Redesigning a nanobody against a bacterial ubiquitin Mut7-C domain-containing protein

The binder covers a patch of strands and loops, with a helix at one edge, on a bacterial ubiquitin Mut7-C domain-containing protein. Aromatic and aliphatic side chains share this surface with charged and polar ones. All structures and binding effects described here, however plausible, are computed rather than measured.

The target, possibly one domain of the protein: MQIFLKSGGNLRAMLKPDVDYYTRKIEFDGQQTISEILKAISIDSRYVAFIYVDGKVKDFSYVPSDGQTITLQPPVSGG

The starting nanobody: DVQLVESGGGLVQPGGSLRLSCAASESLRSLINVAWYRQGPGEQRELVAVIALNGQTEYADSVKGRFTISRDNAKNMVYLLMSNLRPEDTAVYYCNRLGQRPWGQGTQVTVSS

Folding the sequences together gives this model.
């Protein structure tokens, strides 16, 4: 399974994008929550204010499907 | 660590309004988000609304235009104003840090038909 994590702002540097300026590809076996994925790449949930999939707000217990893009918004993203 | 305590639930007629309250045990300024959820009988808990520290909000499609989340950092309170209530809004409502433990006991909202 693979997903794409996308973020700007202060969170972008911690994300370490590798497929484009804003986006990191994450590969893993089985199903994992957003919380588990972030822990595996050492991103603390305290830096994430909103989680979006297909323009819909999700929470840390959401389990992505293969190929999804997950947008993470930090607390002060442009506001 | 941070306790979030829900209150303000009750019995309301269809089309009515109700405001739920979420009291935080610590300063809301340390919480980057607070969310409201609901869980109807036999249903999974669903995310209803989120408010970030900067006041930005997001809503589930099922409640857009009817529900308003707000925060008052001075009072350490987050609110959910529910308008035009429907029987389908009957649920236990929870405030929470976007799906992170612990969960409170919730507050029951019953919309009678």
């Amino acid at each position: 399974m693979q997903i794409f994590l996308k973020s700007g702002g202060n969170l972008r540097a911690m994300l370490k994008p590798d497929v484009d300026y804003y986006t990191r590809k994450i590969e893993f076996d089985g199903q994992q929550t957003i919380s588990e994925i972030l822990k595996a790449i050492s991103i603390d949930s305290r830096y994430v204010a909103f989680i979006y999939v297909d323009g819909k707000v999700k929470d840390f217990s959401y389990v992505p499907s293969d190929g999804q893009t997950i947008t993470l918004q930090p607390p002060v993203s442009g506001g | 660590d941070v306790q979030l305590v829900e209150s303000g639930g009750g019995l309301v007629q269809p089309g009515g309004s109700l405001r739920l309250s979420c009291a935080a045990s610590e300063s809301l300024r340390s919480l980057i988000n607070v969310a409201w959820y609901r869980q109807g009988p036999g249903e999974q808990r669903e995310l209803v609304a989120v408010i970030a520290l900067n006041g930005q909000t997001e809503y589930a499609d099922s409640v857009k235009g009817r529900f308003t989340i707000s925060r008052d950092n001075a009072k350490n309170m987050v609110y959910l104003l529910m308008s035009n209530l429907r029987p389908e809004d009957t649920a236990v409502y929870y405030c929470n840090r976007l799906g992170q433990r612990p969960w409170g006991q919730g507050t029951q909202v019953t919309v009678s038909s």

Numbering runs sequentially along each chain, not by an antibody scheme. At the start, the binder's CDR1 meets target Arg46, Val48, Ala49 and Pro75, CDR2 gathers around target Phe50, and CDR3 lies against target Asp59 and Phe60. Framework residues cover target Lys56 to Asp59. Every substitution is in the binder, and each step is made from, and compared with, the best design so far.

What Asn33→Ser, Asn54→Asp and Leu98→Met together do to predicted binding is improve it. In CDR1, Asn33 hydrogen-bonds to the backbone of target Val48 and Ala49, while serine keeps only the Ala49 bond. In CDR2, Asp54 rests against target Val76, where asparagine has no lasting contact. In CDR3, methionine preserves leucine's packing against target Asp59 and Phe60 and its backbone bond to Phe60. The gain cannot be assigned to one substitution, and all three are carried forward.

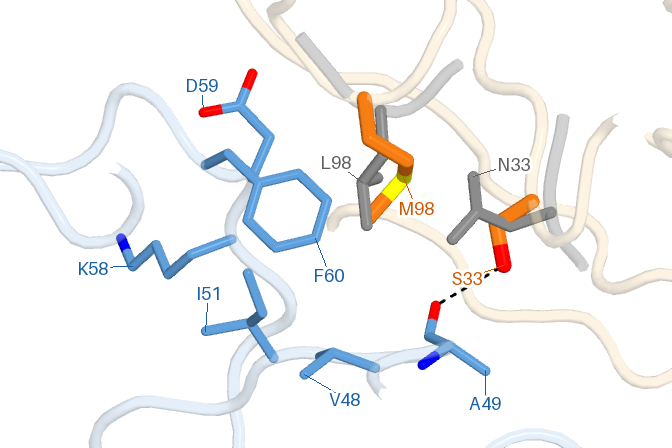
Leu98→Met and Asn33→Ser near target Val48, Ala49, Asp59 and Phe60, with old side chains gray, new ones orange and target residues blue. Throughout, dashed lines are the polar contacts of just the one model drawn; the text follows the consensus of the predictions, so the two can differ.

The Glu58→Arg variant is expected to gain affinity. In CDR2, glutamate lies against target Phe50, Tyr52 and Val57 and hydrogen-bonds to Tyr52. Arginine gives up Val57, keeps the rest and adds a hydrogen bond to target Gln73, while binder Asp54 gains one to the backbone of target Val76. The benefit may come from these bonds, or from removing a carboxylate that is costly to strip of water beside aromatic rings. Arg58 is adopted.

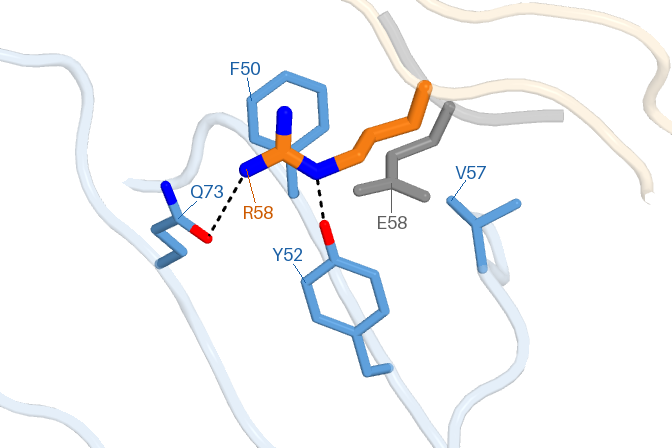
Glu58→Arg beside target Phe50, Tyr52, Val57 and Gln73.

Consider Ile32→Trp, Gln56→Val and Arg58→Val. Together they greatly hurt predicted binding. In CDR1, tryptophan stays against target Arg46 and bonds to its backbone, but trades target Ala49 for Pro75. Binder Val56 keeps target Phe50 and loses Val76. Binder Val58 touches target Phe50 and Val57 but no longer reaches Tyr52 or Gln73. Lost CDR2 contacts and added CDR1 bulk are both possible causes, and the set is dropped.

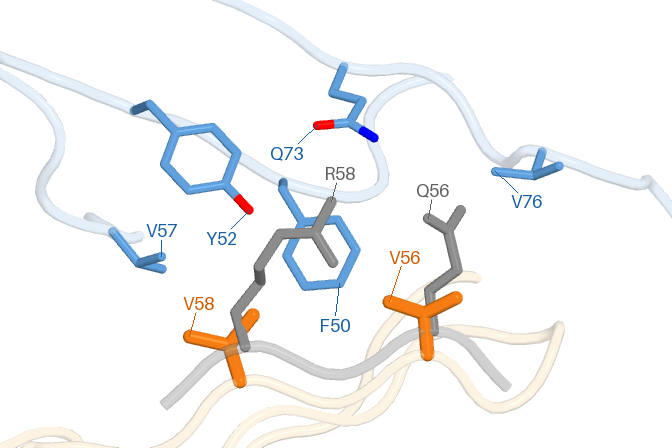
Arg58→Val and Gln56→Val near target Phe50, Tyr52, Val57, Gln73 and Val76.

The effect of Ile32→Thr, Asp54→Glu and Gly99→Pro is a large fall in predicted binding. Beforehand, binder Ile32 sits against target Arg46 and Ala49, binder Asp54 bonds to the backbone of target Val76, and Gly99 in CDR3 grazes target Asp59 and Ser61. The variant cannot be placed reliably on the target, so its contacts offer no explanation. Proline may distort CDR3, but this step does not isolate it. None is kept.

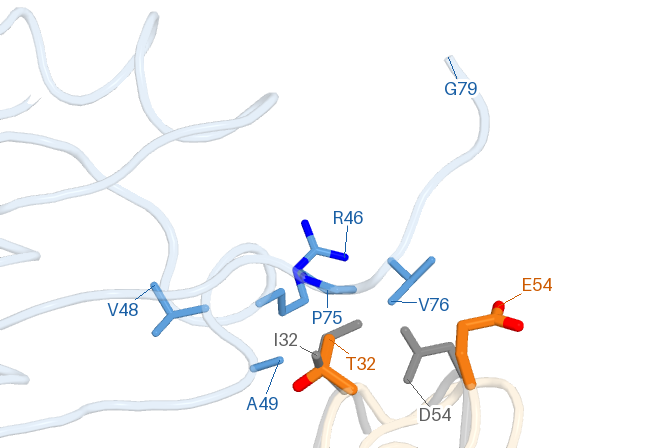
Ile32→Thr and Asp54→Glu near target Arg46, Ala49, Pro75 and Val76.

The Arg58→Ala variant is predicted to gain affinity. Alanine forfeits the hydrogen bonds to target Tyr52 and Gln73, yet still touches target Phe50 and Tyr52 and recovers Val57. Those bonds therefore appear dispensable. A methyl group probably suits this hydrophobic patch because it fits without confining a long, charged side chain. Ala58 joins Ser33, Asp54 and Met98 in the best design so far.

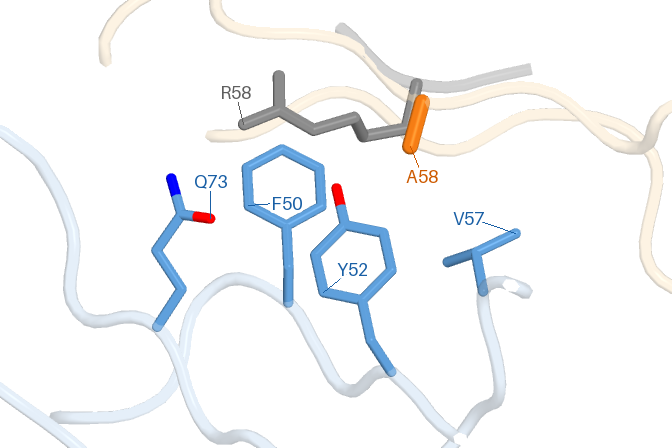
Arg58→Ala beside target Phe50, Tyr52, Val57 and Gln73.

Take Leu31→Ile. It leaves predicted binding about the same. Neither side chain at this CDR1 position holds a lasting contact with the target, so moving the branch point presumably alters little at the interface. Leu31 stays.

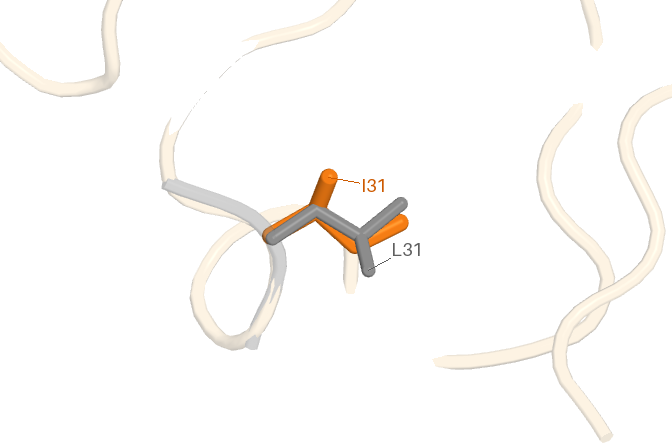
Leu31→Ile, with no target residue close enough to be drawn.

What Gly99→Leu does to modelled binding is reduce it sharply. Glycine only brushes target Asp59 and Ser61, whereas leucine presses against target Phe60. Elsewhere, binder Asp54 picks up target Pro75 and binder Ile32 loses target Ala49. Such changes in the other loops suggest that the binder shifts to accommodate the new side chain, at a cost to its overall fit. Gly99 is retained.

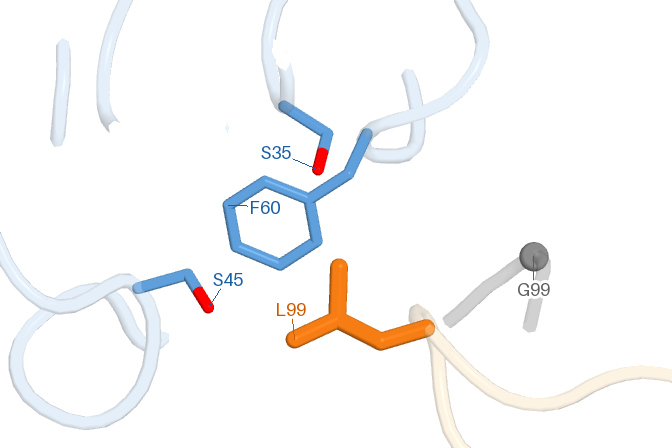
Gly99→Leu near target Ser35, Ser45 and Phe60, with the old binder laid onto the new pose.

The variant with Ile32→Val, Ala52→Phe and Gly99→Asp is expected to lose much of its affinity. The original residues touch target Arg46 and Ala49, target Phe50, and, faintly, target Asp59 and Ser61, respectively. No dependable bound arrangement emerges afterward. A ring at binder position 52 could crowd target Phe50, and aspartate could disturb CDR3, but the effects cannot be separated. All three are discarded.

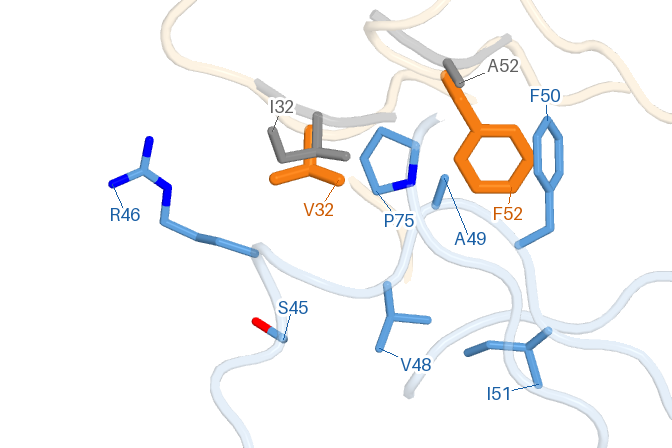
Ile32→Val and Ala52→Phe near target Arg46, Ala49 and Phe50, with the variant laid onto the earlier design's pose.

Turn to Ala52→Leu, Ala58→Pro and Met98→Phe. They severely weaken predicted binding. Both binder alanines lie against target Phe50, and binder Met98 against target Asp59 and Phe60. The variant's position on the target is uncertain, leaving no new contacts to read. Extra bulk or a proline in the CDR2 strand could be responsible, and the set is not kept.

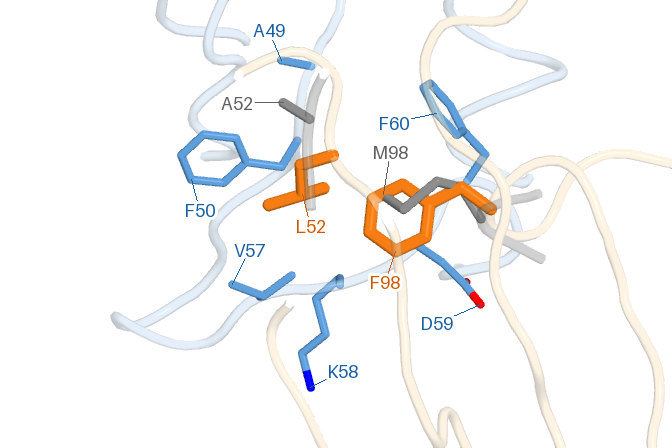
Met98→Phe and Ala52→Leu near target Ala49, Phe50, Asp59 and Phe60.

The effect of Val50→Phe on predicted binding is a steep decline. Binder Val50, in CDR2, sits directly against the target's own Phe50, and with phenylalanine in its place the complex cannot be modelled with confidence. Aromatic rings often pair well, but here there is probably no room for another. Valine stays.

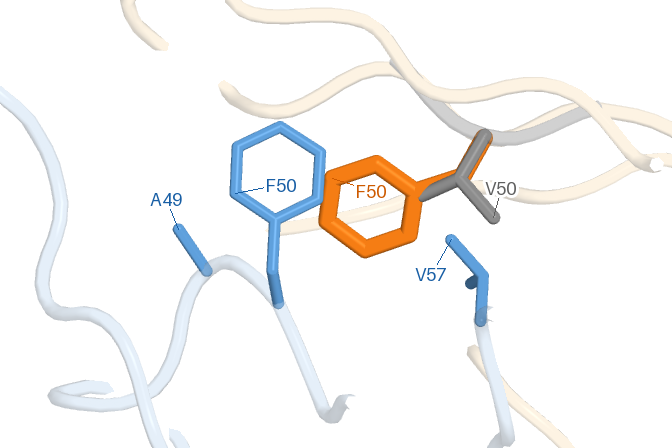
Binder Val50→Phe beside target Ala49, Phe50 and Val57.

The Val50→Ala variant is predicted to lose affinity, though less than with phenylalanine. Alanine still touches target Phe50, but Leu47 in the binder's framework loses target Lys58. The smaller side chain likely underfills the space and loosens neighbouring packing, so valine is again retained.

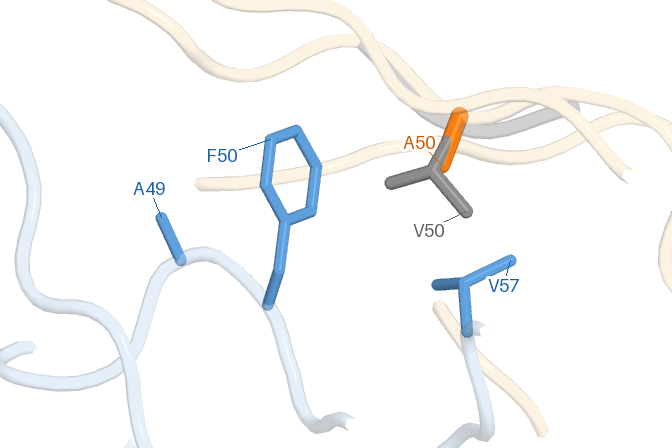
Binder Val50→Ala beside target Ala49, Phe50 and Val57.

Now consider Gly99→Glu. It badly hurts predicted binding. In place of glycine's light touch, glutamate hydrogen-bonds to target Ser45 and leans on target Phe60. Binder Asp54 gains target Pro75, and binder Gln56 bonds to the backbone of target Pro74 and Pro75. However, binder Ile32 loses target Ala49, and binder Ala52 loses target Phe50. As with leucine, the binder seems to be displaced, and the new contacts apparently do not repay the lost packing. Gly99 remains.

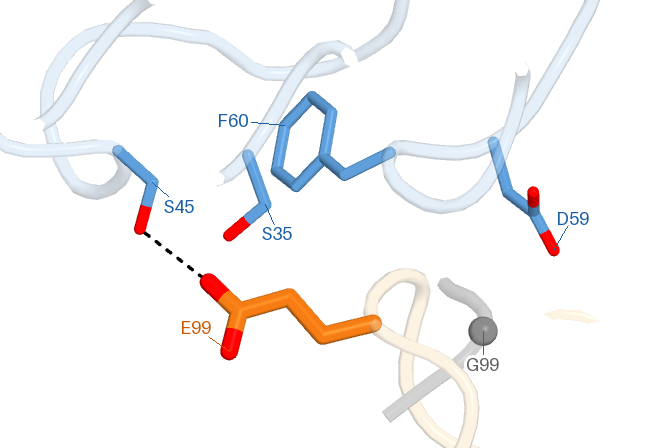
Gly99→Glu near target Ser35, Ser45, Asp59 and Phe60.

What Ala58→Val does to computed binding is reduce it. Valine meets the same target residues as alanine, Phe50, Tyr52 and Val57, but binder Leu47 loses target Lys58. The branched side chain may hold the surfaces slightly apart, which suggests that small size matters here as well as nonpolar character. Ala58 is kept.

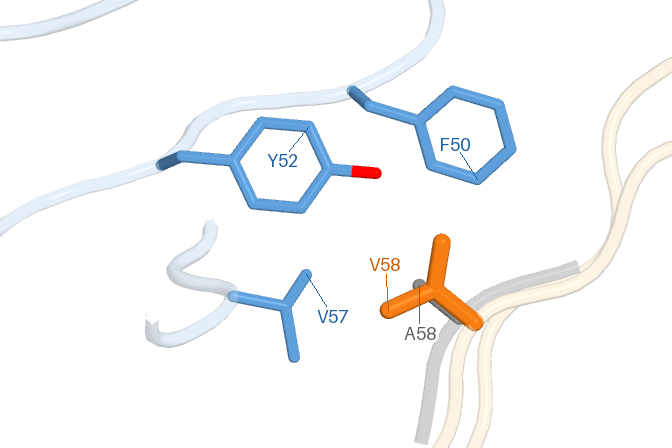
Ala58→Val beside target Phe50, Tyr52 and Val57.

The variant with Ser33→Ile, Gln56→Phe and Met98→Asn is expected to lose a great deal of affinity. It has no trustworthy modelled position, so only chemistry offers clues. Isoleucine lacks the hydroxyl with which serine can bond to the backbone of target Ala49. Phenylalanine cannot reproduce glutamine's hydrogen bond to target Gln73, and asparagine puts a short polar group where methionine meets target Asp59 and Phe60. Any of these could matter, and none is adopted.

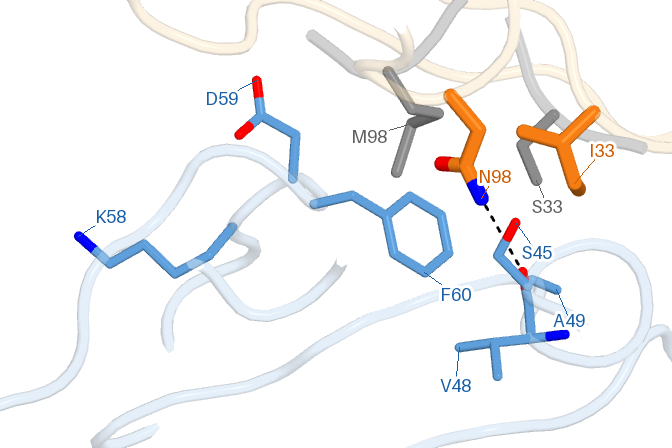
Met98→Asn and Ser33→Ile near target Val48, Ala49, Asp59 and Phe60.

Look at Ile32→Met. It weakens predicted binding. Isoleucine contacts both Arg46 in the target's helix and Ala49 in its strand, while methionine keeps only Arg46. A compact, branched side chain probably fills this corner better than a flexible, linear one. Ile32 stays.

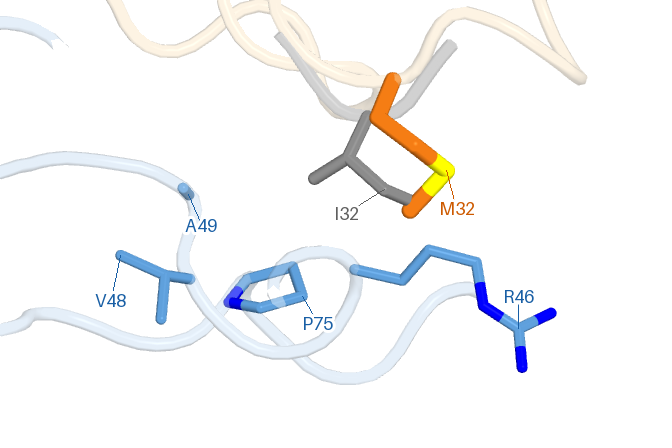
Ile32→Met near target Arg46, Val48, Ala49 and Pro75.

The effect of Met98→Trp is a large drop in predicted binding. Methionine lies along target Asp59 and Phe60, its backbone hydrogen-bonded to that of Phe60. With tryptophan, no reliable bound structure is found. Since leucine and methionine both support that bond, the rigid indole may simply be too large to let the backbones meet. Met98 is retained.

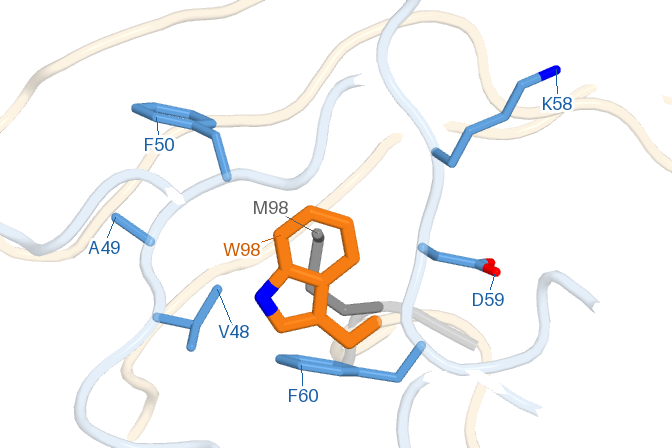
Met98→Trp near target Val48, Ala49, Lys58, Asp59 and Phe60.

The Val50→Leu variant is predicted to lose affinity heavily. Leucine keeps valine's contact with target Phe50 and also reaches target Val57, so the contacts alone do not explain the loss. Together with the alanine and phenylalanine results, it suggests a valine-sized space where overfilling costs more than underfilling. The substitution is dropped.

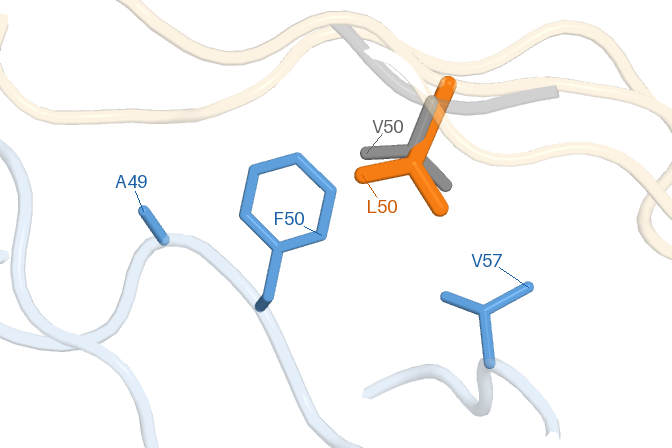
Binder Val50→Leu beside target Ala49, Phe50 and Val57.

Consider Thr57→Phe. It makes essentially no difference to predicted binding. Both residues at this CDR2 position merely skim target Phe50, so the added ring probably points away from the interface. Thr57 stays.

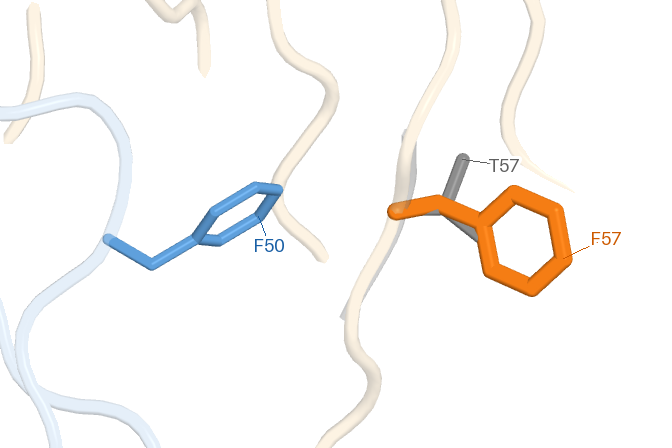
Thr57→Phe near target Phe50.

The best design overall carries Asn33→Ser, Asn54→Asp, Glu58→Ala and Leu98→Met. It is predicted to bind far better than the starting nanobody, and its interface is modelled with confidence.

Its sequence: DVQLVESGGGLVQPGGSLRLSCAASESLRSLISVAWYRQGPGEQRELVAVIALDGQTAYADSVKGRFTISRDNAKNMVYLLMSNLRPEDTAVYYCNRMGQRPWGQGTQVTVSS

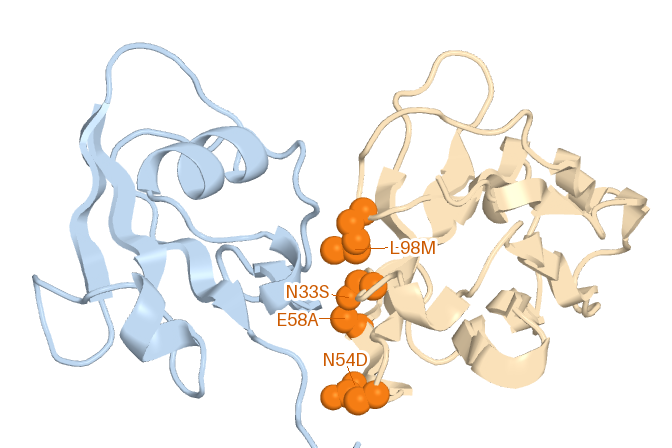
The whole final complex, with the target pale blue, the binder pale orange and the side chains that differ from the start as orange spheres.

The predictions favor a close fit of small, nonpolar side chains around target Phe50. That means valine at binder position 50 and alanine at 58, which also meets target Tyr52 and Val57. Binder Ala52 belongs to the same cluster, although its larger replacements appear only in combinations. On either side, the predictions favor binder Ile32 against target Arg46 and Ala49, and a flexible, nonpolar residue such as Met98 whose backbone can bond to target Phe60, followed by glycine at 99.

Polar contacts complete the favored interface. Binder Ser33 and Asp54 bond to the target backbone at Ala49 and Val76, and binder Gln56 to target Gln73, though their individual worth is not isolated. The unaltered framework residues Tyr37, Leu47 and Asp61 supply, respectively, a hydrogen bond to target Asp59, packing against target Val57 and Lys58, and a salt bridge to target Lys56. The substitutions tried at binder positions 31 and 57 matter little.

The predictions argue against resizing binder Val50, enlarging Ala58, or placing methionine at 32, tryptophan at 98 or a sizeable side chain at 99. On this surface, extra contacts are a poor guide to predicted affinity, and preserving the close packing appears to count for more.